The target was an antitoxin SocA-like Panacea domain-containing protein from Campylobacter, possibly a single domain of the full protein.

Target sequence: MLTLIHTFQDKDPDKDFPPELVTRLKLLKLLYYVQGYHLAMFKQEVFKEEIQAWKHGPVVKEVYDWVKNKEDKDLNKELLSNKDLNSLNLHDQQLELITDVLKLYNKYSAYGLRDKTHKEEPWLLTYEEGKNNIITKESLTTFFTPLISR

The starting binder was a 92-residue minibinder: MGKFEKLLEKIAEEEKKREEKYEKVIAKIRGEFAKEHPEYRKPLLRVAALYANGRPELAYRILEYAEEASENEAVKRALKELREELKKEEKQ

Here is the predicted structure of the unmutated complex.
């Protein structure tokens, strides 16, 4: 996962905010979309960590905790040092989906993705101010499956 | 081009249609009502999102709760009119 995100590390166009905060926000949103589409397509999670509904959108708490205390250059160094996606033990179809999802959603700014998640049912129907309610895999599957179904 | 790119681009086109529907609802509530009653901004944004996403029943429940909770008769009437407009425009 982190190795894949290294491939799509971008320069955020929202330059009014601290770059390290913006990069971390975007990472958390991209993980939400990857998990959602992967559940919809393969009926299986890509990662076991839970996603929580926070004020600024969906958050994987374990990833947030990992990134929050790192300086940008240290975070970028760790992300750049990771191995390619094959080290994640993913099948070719899983890798292709994840790559294509990231290509699509990487075009949004971090705050653009946050605003987009605020309009989507998984966050919208789970979020409560002052709480860290879990966005369930069922909620993600219910929202994302119709998007890919024809 | 990736294996899923055409599917995801089609999904993005459908997202544009939902965004247009969302903006139409926002336009109905952006007028003087939203400026005079900023406490309804968040509930009305939720109404617009749910309606645009094909969950009009949830959008209507939010409006009904807000109508019942308001002590201002002009606000009650405006929220009821919005709900009735959305029901009228809802197409199968």
């Amino acid at each position: 996962m982190l190795t894949l995100i290294h491939t799509f590390q971008d320069k955020d166009p929202d330059k009014d905010f601290p770059p390290e905060l913006v990069t971390r926000l975007k990472l958390l949103k991209l993980l939400y979309y990857v998990q959602g589409y992967h559940l919809a397509m393969f009926k299986q999670e890509v990662f076991k960590e839970e996603i929580q509904a926070w004020k600024h959108g969906p958050v994987v708490k374990e990833v947030y905790d990992w990134v929050k205390n790192k300086e940008d250059k240290d975070l970028n160094k760790e992300l750049l040092s990771n191995k390619d996606l094959n080290s994640l033990n993913l099948h070719d179809q899983q890798l292709e989906l994840i790559t294509d999802v990231l290509k699509l959603y990487n075009k949004y700014s971090a705050y653009g993705l946050r605003d987009k998640t605020h309009k989507e049912e998984p966050w919208l129907l789970t979020y409560e101010e002052g709480k860290n309610n879990i966005i369930t895999k069922e909620s993600l599957t219910t929202f994302f499956t119709p998007l890919i179904s024809r | 081009m990736g294996k899923f790119e055409k599917l995801l681009e089609k999904i993005a086109e459908e997202e544009k249609k939902r965004e247009e529907k969302y903006e139409k609802v926002i336009a109905k509530i952006r007028g003087e009502f939203a400026k005079e009653h900023p406490e309804y901004r968040k509930p009305l944004l939720r109404v617009a999102a749910l309606y645009a996403n094909g969950r009009p029943e949830l959008a209507y429940r939010i409006l009904e709760y807000a109508e019942e909770a308001s002590e201002n008769e002009a606000v009650k009437r405006a929220l009821k009119e919005l709900r009735e407009e959305l029901k009228k425009e809802e197409k199968q």

The site was largely helical. The binder's N-terminal loop and first helix lay against a nonpolar patch of the target that included Y37, M41, L97, V101, L147 and I148, bordered by E96, D100 and K103. The rest of helix 1, helix 2 and the loop after it met the target stretch from K116 to L124.

All structures and binding outcomes here came from computation, and none was measured. Each mutant was compared with the parent sequence, the best design up to that point.

## Mutant 1: R55→Y

The R55→Y mutant was expected to bind far more weakly than the parent sequence. Binder R55, in the loop after helix 2, had rested against target E121 and formed a salt bridge with it. The mutant had no reliable binding pose, which suggested that this charge pair mattered and that neutral tyrosine could not replace it.

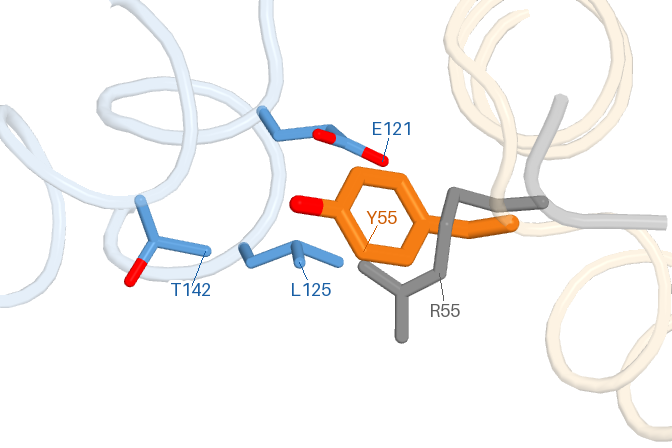
R55→Y laid onto the parent pose near target E121, L125 and T142, with the old side chain gray, the new one orange and target residues blue. Each close-up shows one of several predicted models, with close polar atoms joined by dashes; the text counts only contacts that most of the models share.

## Mutant 2: E5→D, L8→F, R18→L

After E5→D, L8→F and R18→L, all in helix 1, predicted affinity was much lower. Binder E5 had paired with target K103, L8 had nestled among Y37, D100, V101 and L104, and R18 had only grazed L147. The mutant could not be placed with confidence. Aspartate may have been too short or phenylalanine too bulky, but no mutation was isolated.

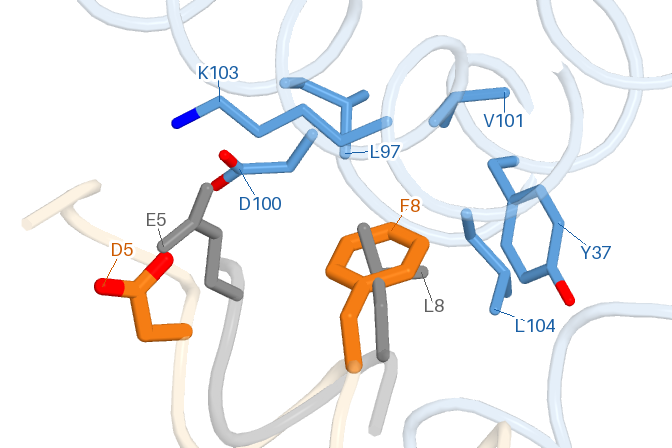
L8→F and E5→D beside target Y37, D100, V101, K103 and L104.

## Mutant 3: Y22→W

Introducing Y22→W sharply lowered predicted affinity. Binder Y22, in helix 1, had lain against target K119, and with tryptophan no dependable pose emerged. The larger ring may not have fitted beside the lysine.

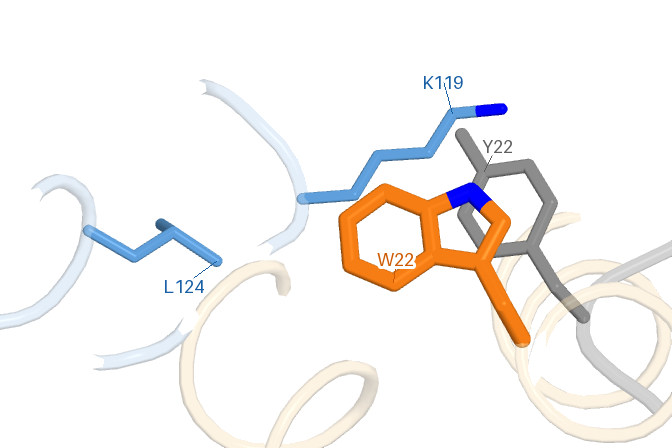
Y22→W near target K119 and L124.

## Mutant 4: G2→Y, E5→D, A12→V

The modelled effect of G2→Y, E5→D and A12→V was to weaken binding. The binder also adopted a different pose. Its D5 hydrogen-bonded to target Y64, where E5 had paired with K103. V12 met target L25, H56 and Y111, where A12 had brushed L104. Y2 found no steady partner, where G2 had skimmed D100. The new contacts reflected a relocated binder and said little about any single mutation.

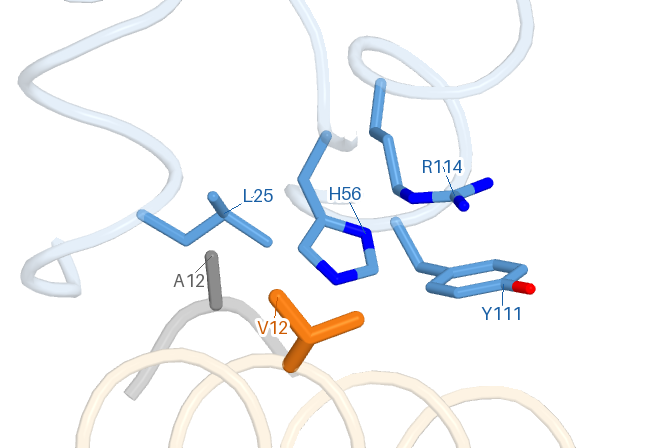
A12→V with the old binder laid onto the new pose, near target L25, H56, Y111 and R114.

## Mutant 5: L7→W, I11→V, N53→I

Introduced into the parent sequence, L7→W, I11→V and N53→I produced a large loss in predicted binding. In the binder's helix 1, L7 had contacted target I148, and I11 had sat against Y37, L147 and I148. N53, in helix 2, had hydrogen-bonded to the backbone of target K119. The mutant's placement was uncertain. Crowding at 7, a cavity at 11 or the missing polar group at 53 could each have contributed.

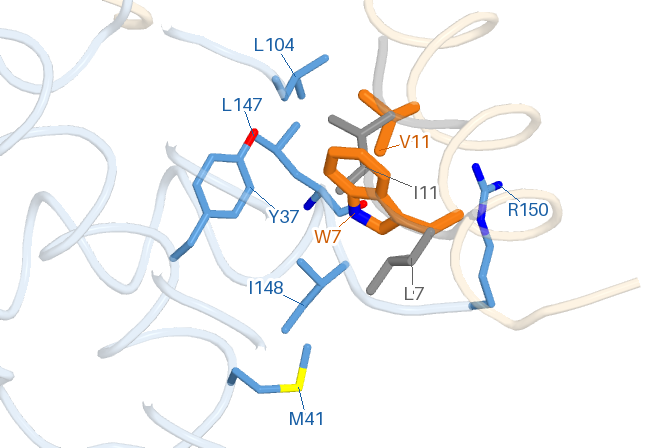
L7→W and I11→V laid onto the parent pose, near target Y37, L147 and I148.

## Mutant 6: K10→R

K10→R produced tighter predicted binding than the parent sequence. Binder K10, in helix 1, had made only glancing contact with the target's C-terminal R150, whereas arginine hydrogen-bonded to its backbone. The longer reach and extra donors of the guanidinium group probably allowed this. The mutation was carried forward.

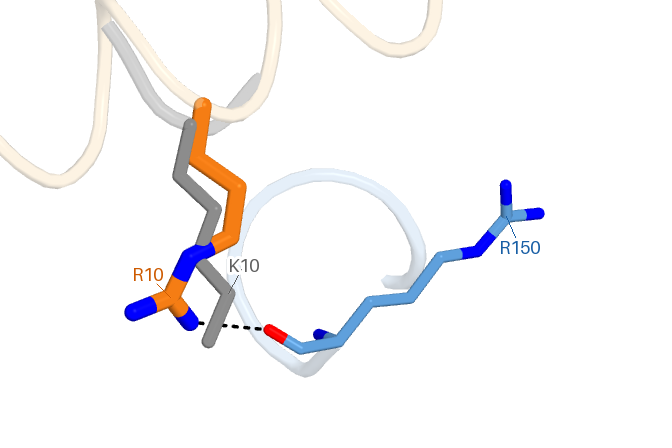
K10→R beside target R150.

## Mutant 7: L8→E, R10→Y, A12→V

The mutant with L8→E, R10→Y and A12→V was expected to bind much more weakly. Binder L8 had contacted target Y37, D100 and V101, R10 had bonded to the R150 backbone, and A12 had touched L104. No credible pose remained. Putting a carboxylate in a mostly nonpolar patch next to D100 was a plausible cause, though the other mutations may have shared the blame.

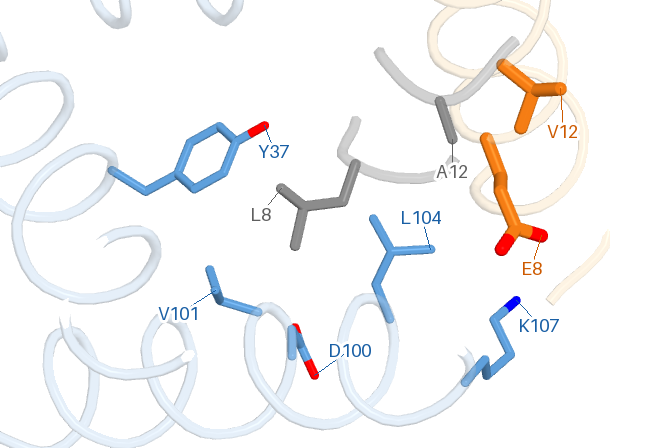
L8→E and A12→V laid onto the parent pose, near target Y37, D100, V101 and L104.

## Mutant 8: Y22→Q

After Y22→Q, computed affinity was lower. Glutamine still leaned on target K119, but binder E19 lost its salt bridge to that lysine and A49 lost contact with it. Binder L50 traded target L124 for E121. Removing the ring appeared to loosen the surroundings of K119 in this background.

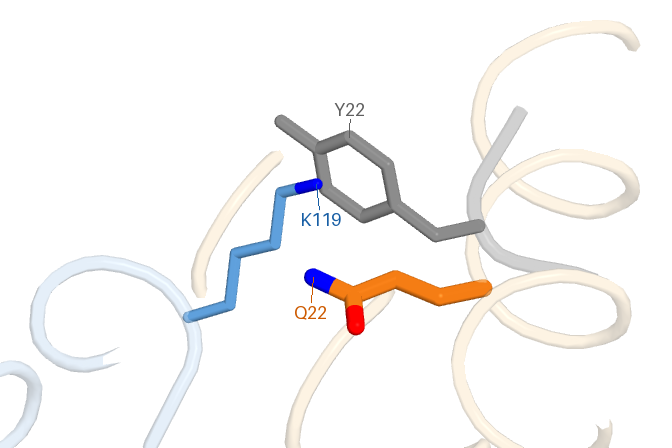
Y22→Q beside target K119.

## Mutant 9: R10→S

Introducing R10→S greatly lowered predicted affinity. Binder R10 had hydrogen-bonded to the backbone of target R150, and the serine mutant had no well-defined pose. Serine gave up both length and positive charge, and it is also less favorable in a helix. Any of these might have mattered.

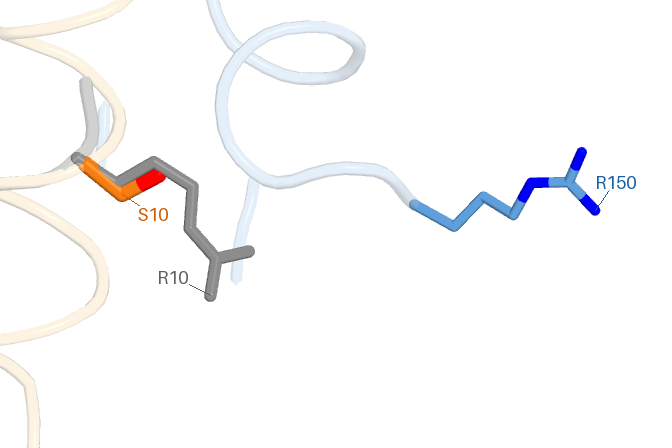
R10→S beside target R150.

## Mutant 10: F4→Y, Y22→Q, K42→H

The modelled effect of F4→Y, Y22→Q and K42→H was to strengthen binding. Binder Y4, in the N-terminal loop, kept phenylalanine's contacts with target M41, E96, L97 and D100, including the backbone hydrogen bond to D100. Q22 stayed against target K119 and now also hydrogen-bonded to its backbone. In helix 2, K42 had formed a salt bridge with target E129, whereas H42 lay against W123 and L124 and bonded to the L124 backbone.

Nearby, binder R18 gained a hydrogen bond to the K119 backbone, while E15 and E19 lost their salt bridges to target K116 and K119. Histidine's ring plausibly suited its new neighbors, but the gain could not be assigned to one mutation. All three were carried forward, including Y22→Q, which had fared worse alone.

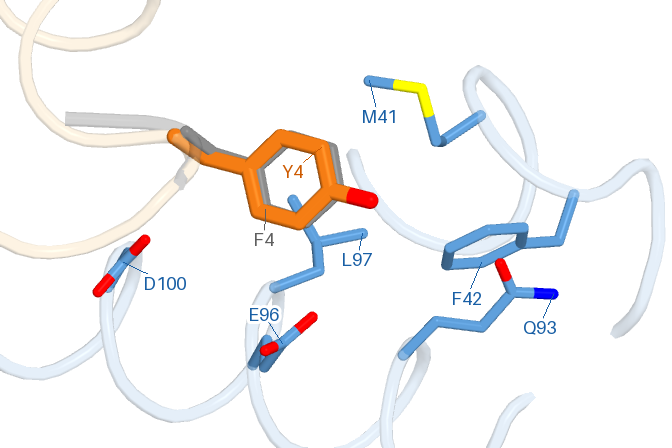
F4→Y beside target M41, F42, E96, L97 and D100.

## Mutant 11: G2→S

Introduced into the parent sequence, G2→S produced essentially no net change in predicted binding. Serine hydrogen-bonded to target D100, which glycine had scarcely reached, while binder E5 lost contact with D100. A bond at this probably flexible chain end may have been worth little. G2 was retained.

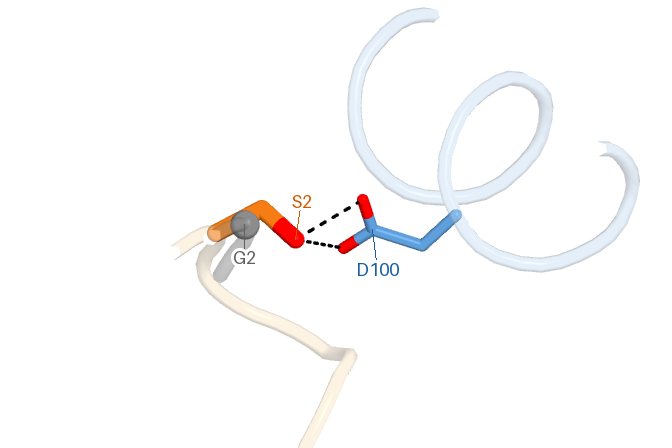
G2→S beside target D100.

## Mutant 12: R10→K

R10→K produced roughly equivalent predicted binding. The hydrogen bond to the backbone of target R150 gave way to a marginal contact. The contacts did not explain why arginine's earlier advantage had faded. Taken with R10→S, the result suggested that a long, basic side chain mattered more than that particular bond. R10 was retained.

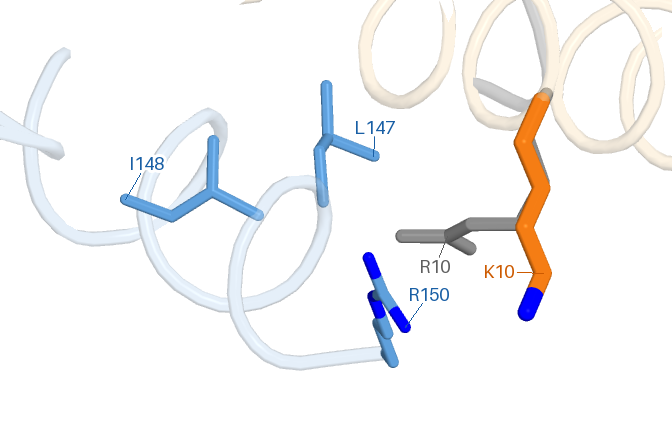
R10→K near target L147, I148 and R150.

## Mutant 13: N53→M

The N53→M mutant was expected to bind far more weakly. In this parent sequence, binder N53 had hydrogen-bonded to target E121 and R150. Methionine still touched E121 but made neither bond, and binder Q22 no longer rested on K119. The position appeared to need a polar group, consistent with the earlier mutant carrying N53→I.

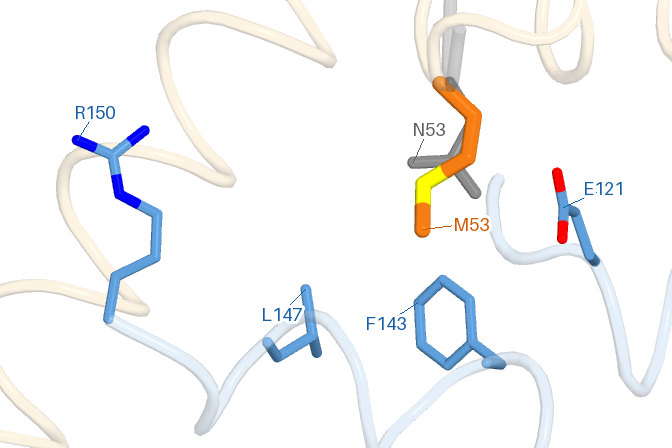
N53→M near target E121, F143, L147 and R150.

## Mutant 14: Y4→R, H42→M, R55→Y

After Y4→R, H42→M and R55→Y, predicted affinity was far lower. Binder R4 formed salt bridges with target E96 and D100 but gave up the ring's contacts with M41 and L97, and the backbone bonds from positions 3 and 4 to D100 disappeared. M42 kept target W123 but lost L124. Y55 only brushed target E121 and T142, without the salt bridge. The new charge pairs evidently did not offset these losses. Only R55→Y had been tested alone, also with a large predicted loss.

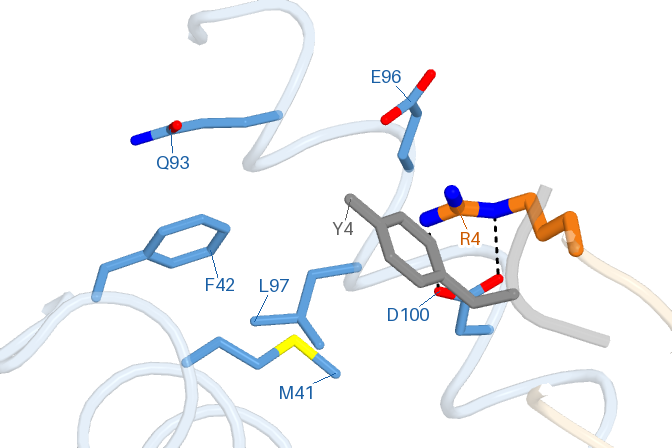
Y4→R beside target M41, E96, L97 and D100.

## Mutant 15: E15→Q

Introducing E15→Q raised predicted affinity. Binder E15, in helix 1, had lain against target L147 but close to the like-charged E120. Glutamine kept the L147 contact without the charge, which probably relieved repulsion. Binder E5 also no longer sat near target D100. The mutation was carried forward.

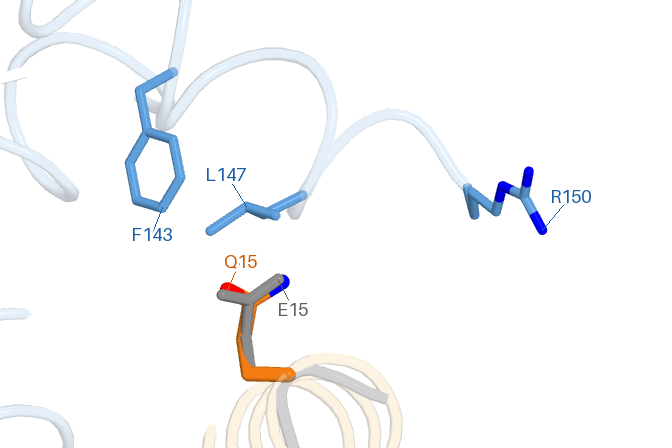
E15→Q near target F143, L147 and R150.

## The final design

Mutant 15 was the best design overall, combining F4→Y, K10→R, E15→Q, Y22→Q and K42→H. Its interface was modelled with confidence, and it was predicted to bind far better than the starting binder.

Final sequence: MGKYEKLLERIAEEQKKREEKQEKVIAKIRGEFAKEHPEYRHPLLRVAALYANGRPELAYRILEYAEEASENEAVKRALKELREELKKEEKQ

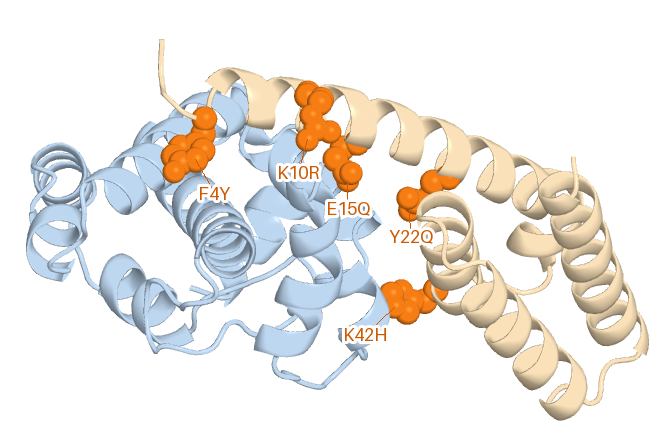
The final complex, with the target pale blue, the binder pale orange and side chains that differ from the start as orange spheres.

## What the target wanted

The predictions favored an aromatic ring at binder position 4, against target M41 and L97, with the neighboring backbone bonded to D100. Aliphatic L7, L8 and I11 covered target Y37, V101, L147 and I148, and E5 paired with K103. These positions were only changed in combination, so their individual requirements remained inferences.

Around target E121, the predictions favored polar asparagine at binder position 53 and positive arginine at 55. They also favored a long, basic residue at 10 and neutral glutamine at 15. Binder R18, Q22, H42 and R46 hydrogen-bonded to the target backbone at K119, L124 and Y127, although Q22 was favored only alongside Y4 and H42.

The choices to avoid, by these predictions, were tryptophan at 22, serine at 10, a nonpolar residue at 53, tyrosine at 55 and an acid at 15 near target E120. Adding bulk or charge against the nonpolar patch also looked unfavorable, on the weaker evidence of combined mutations.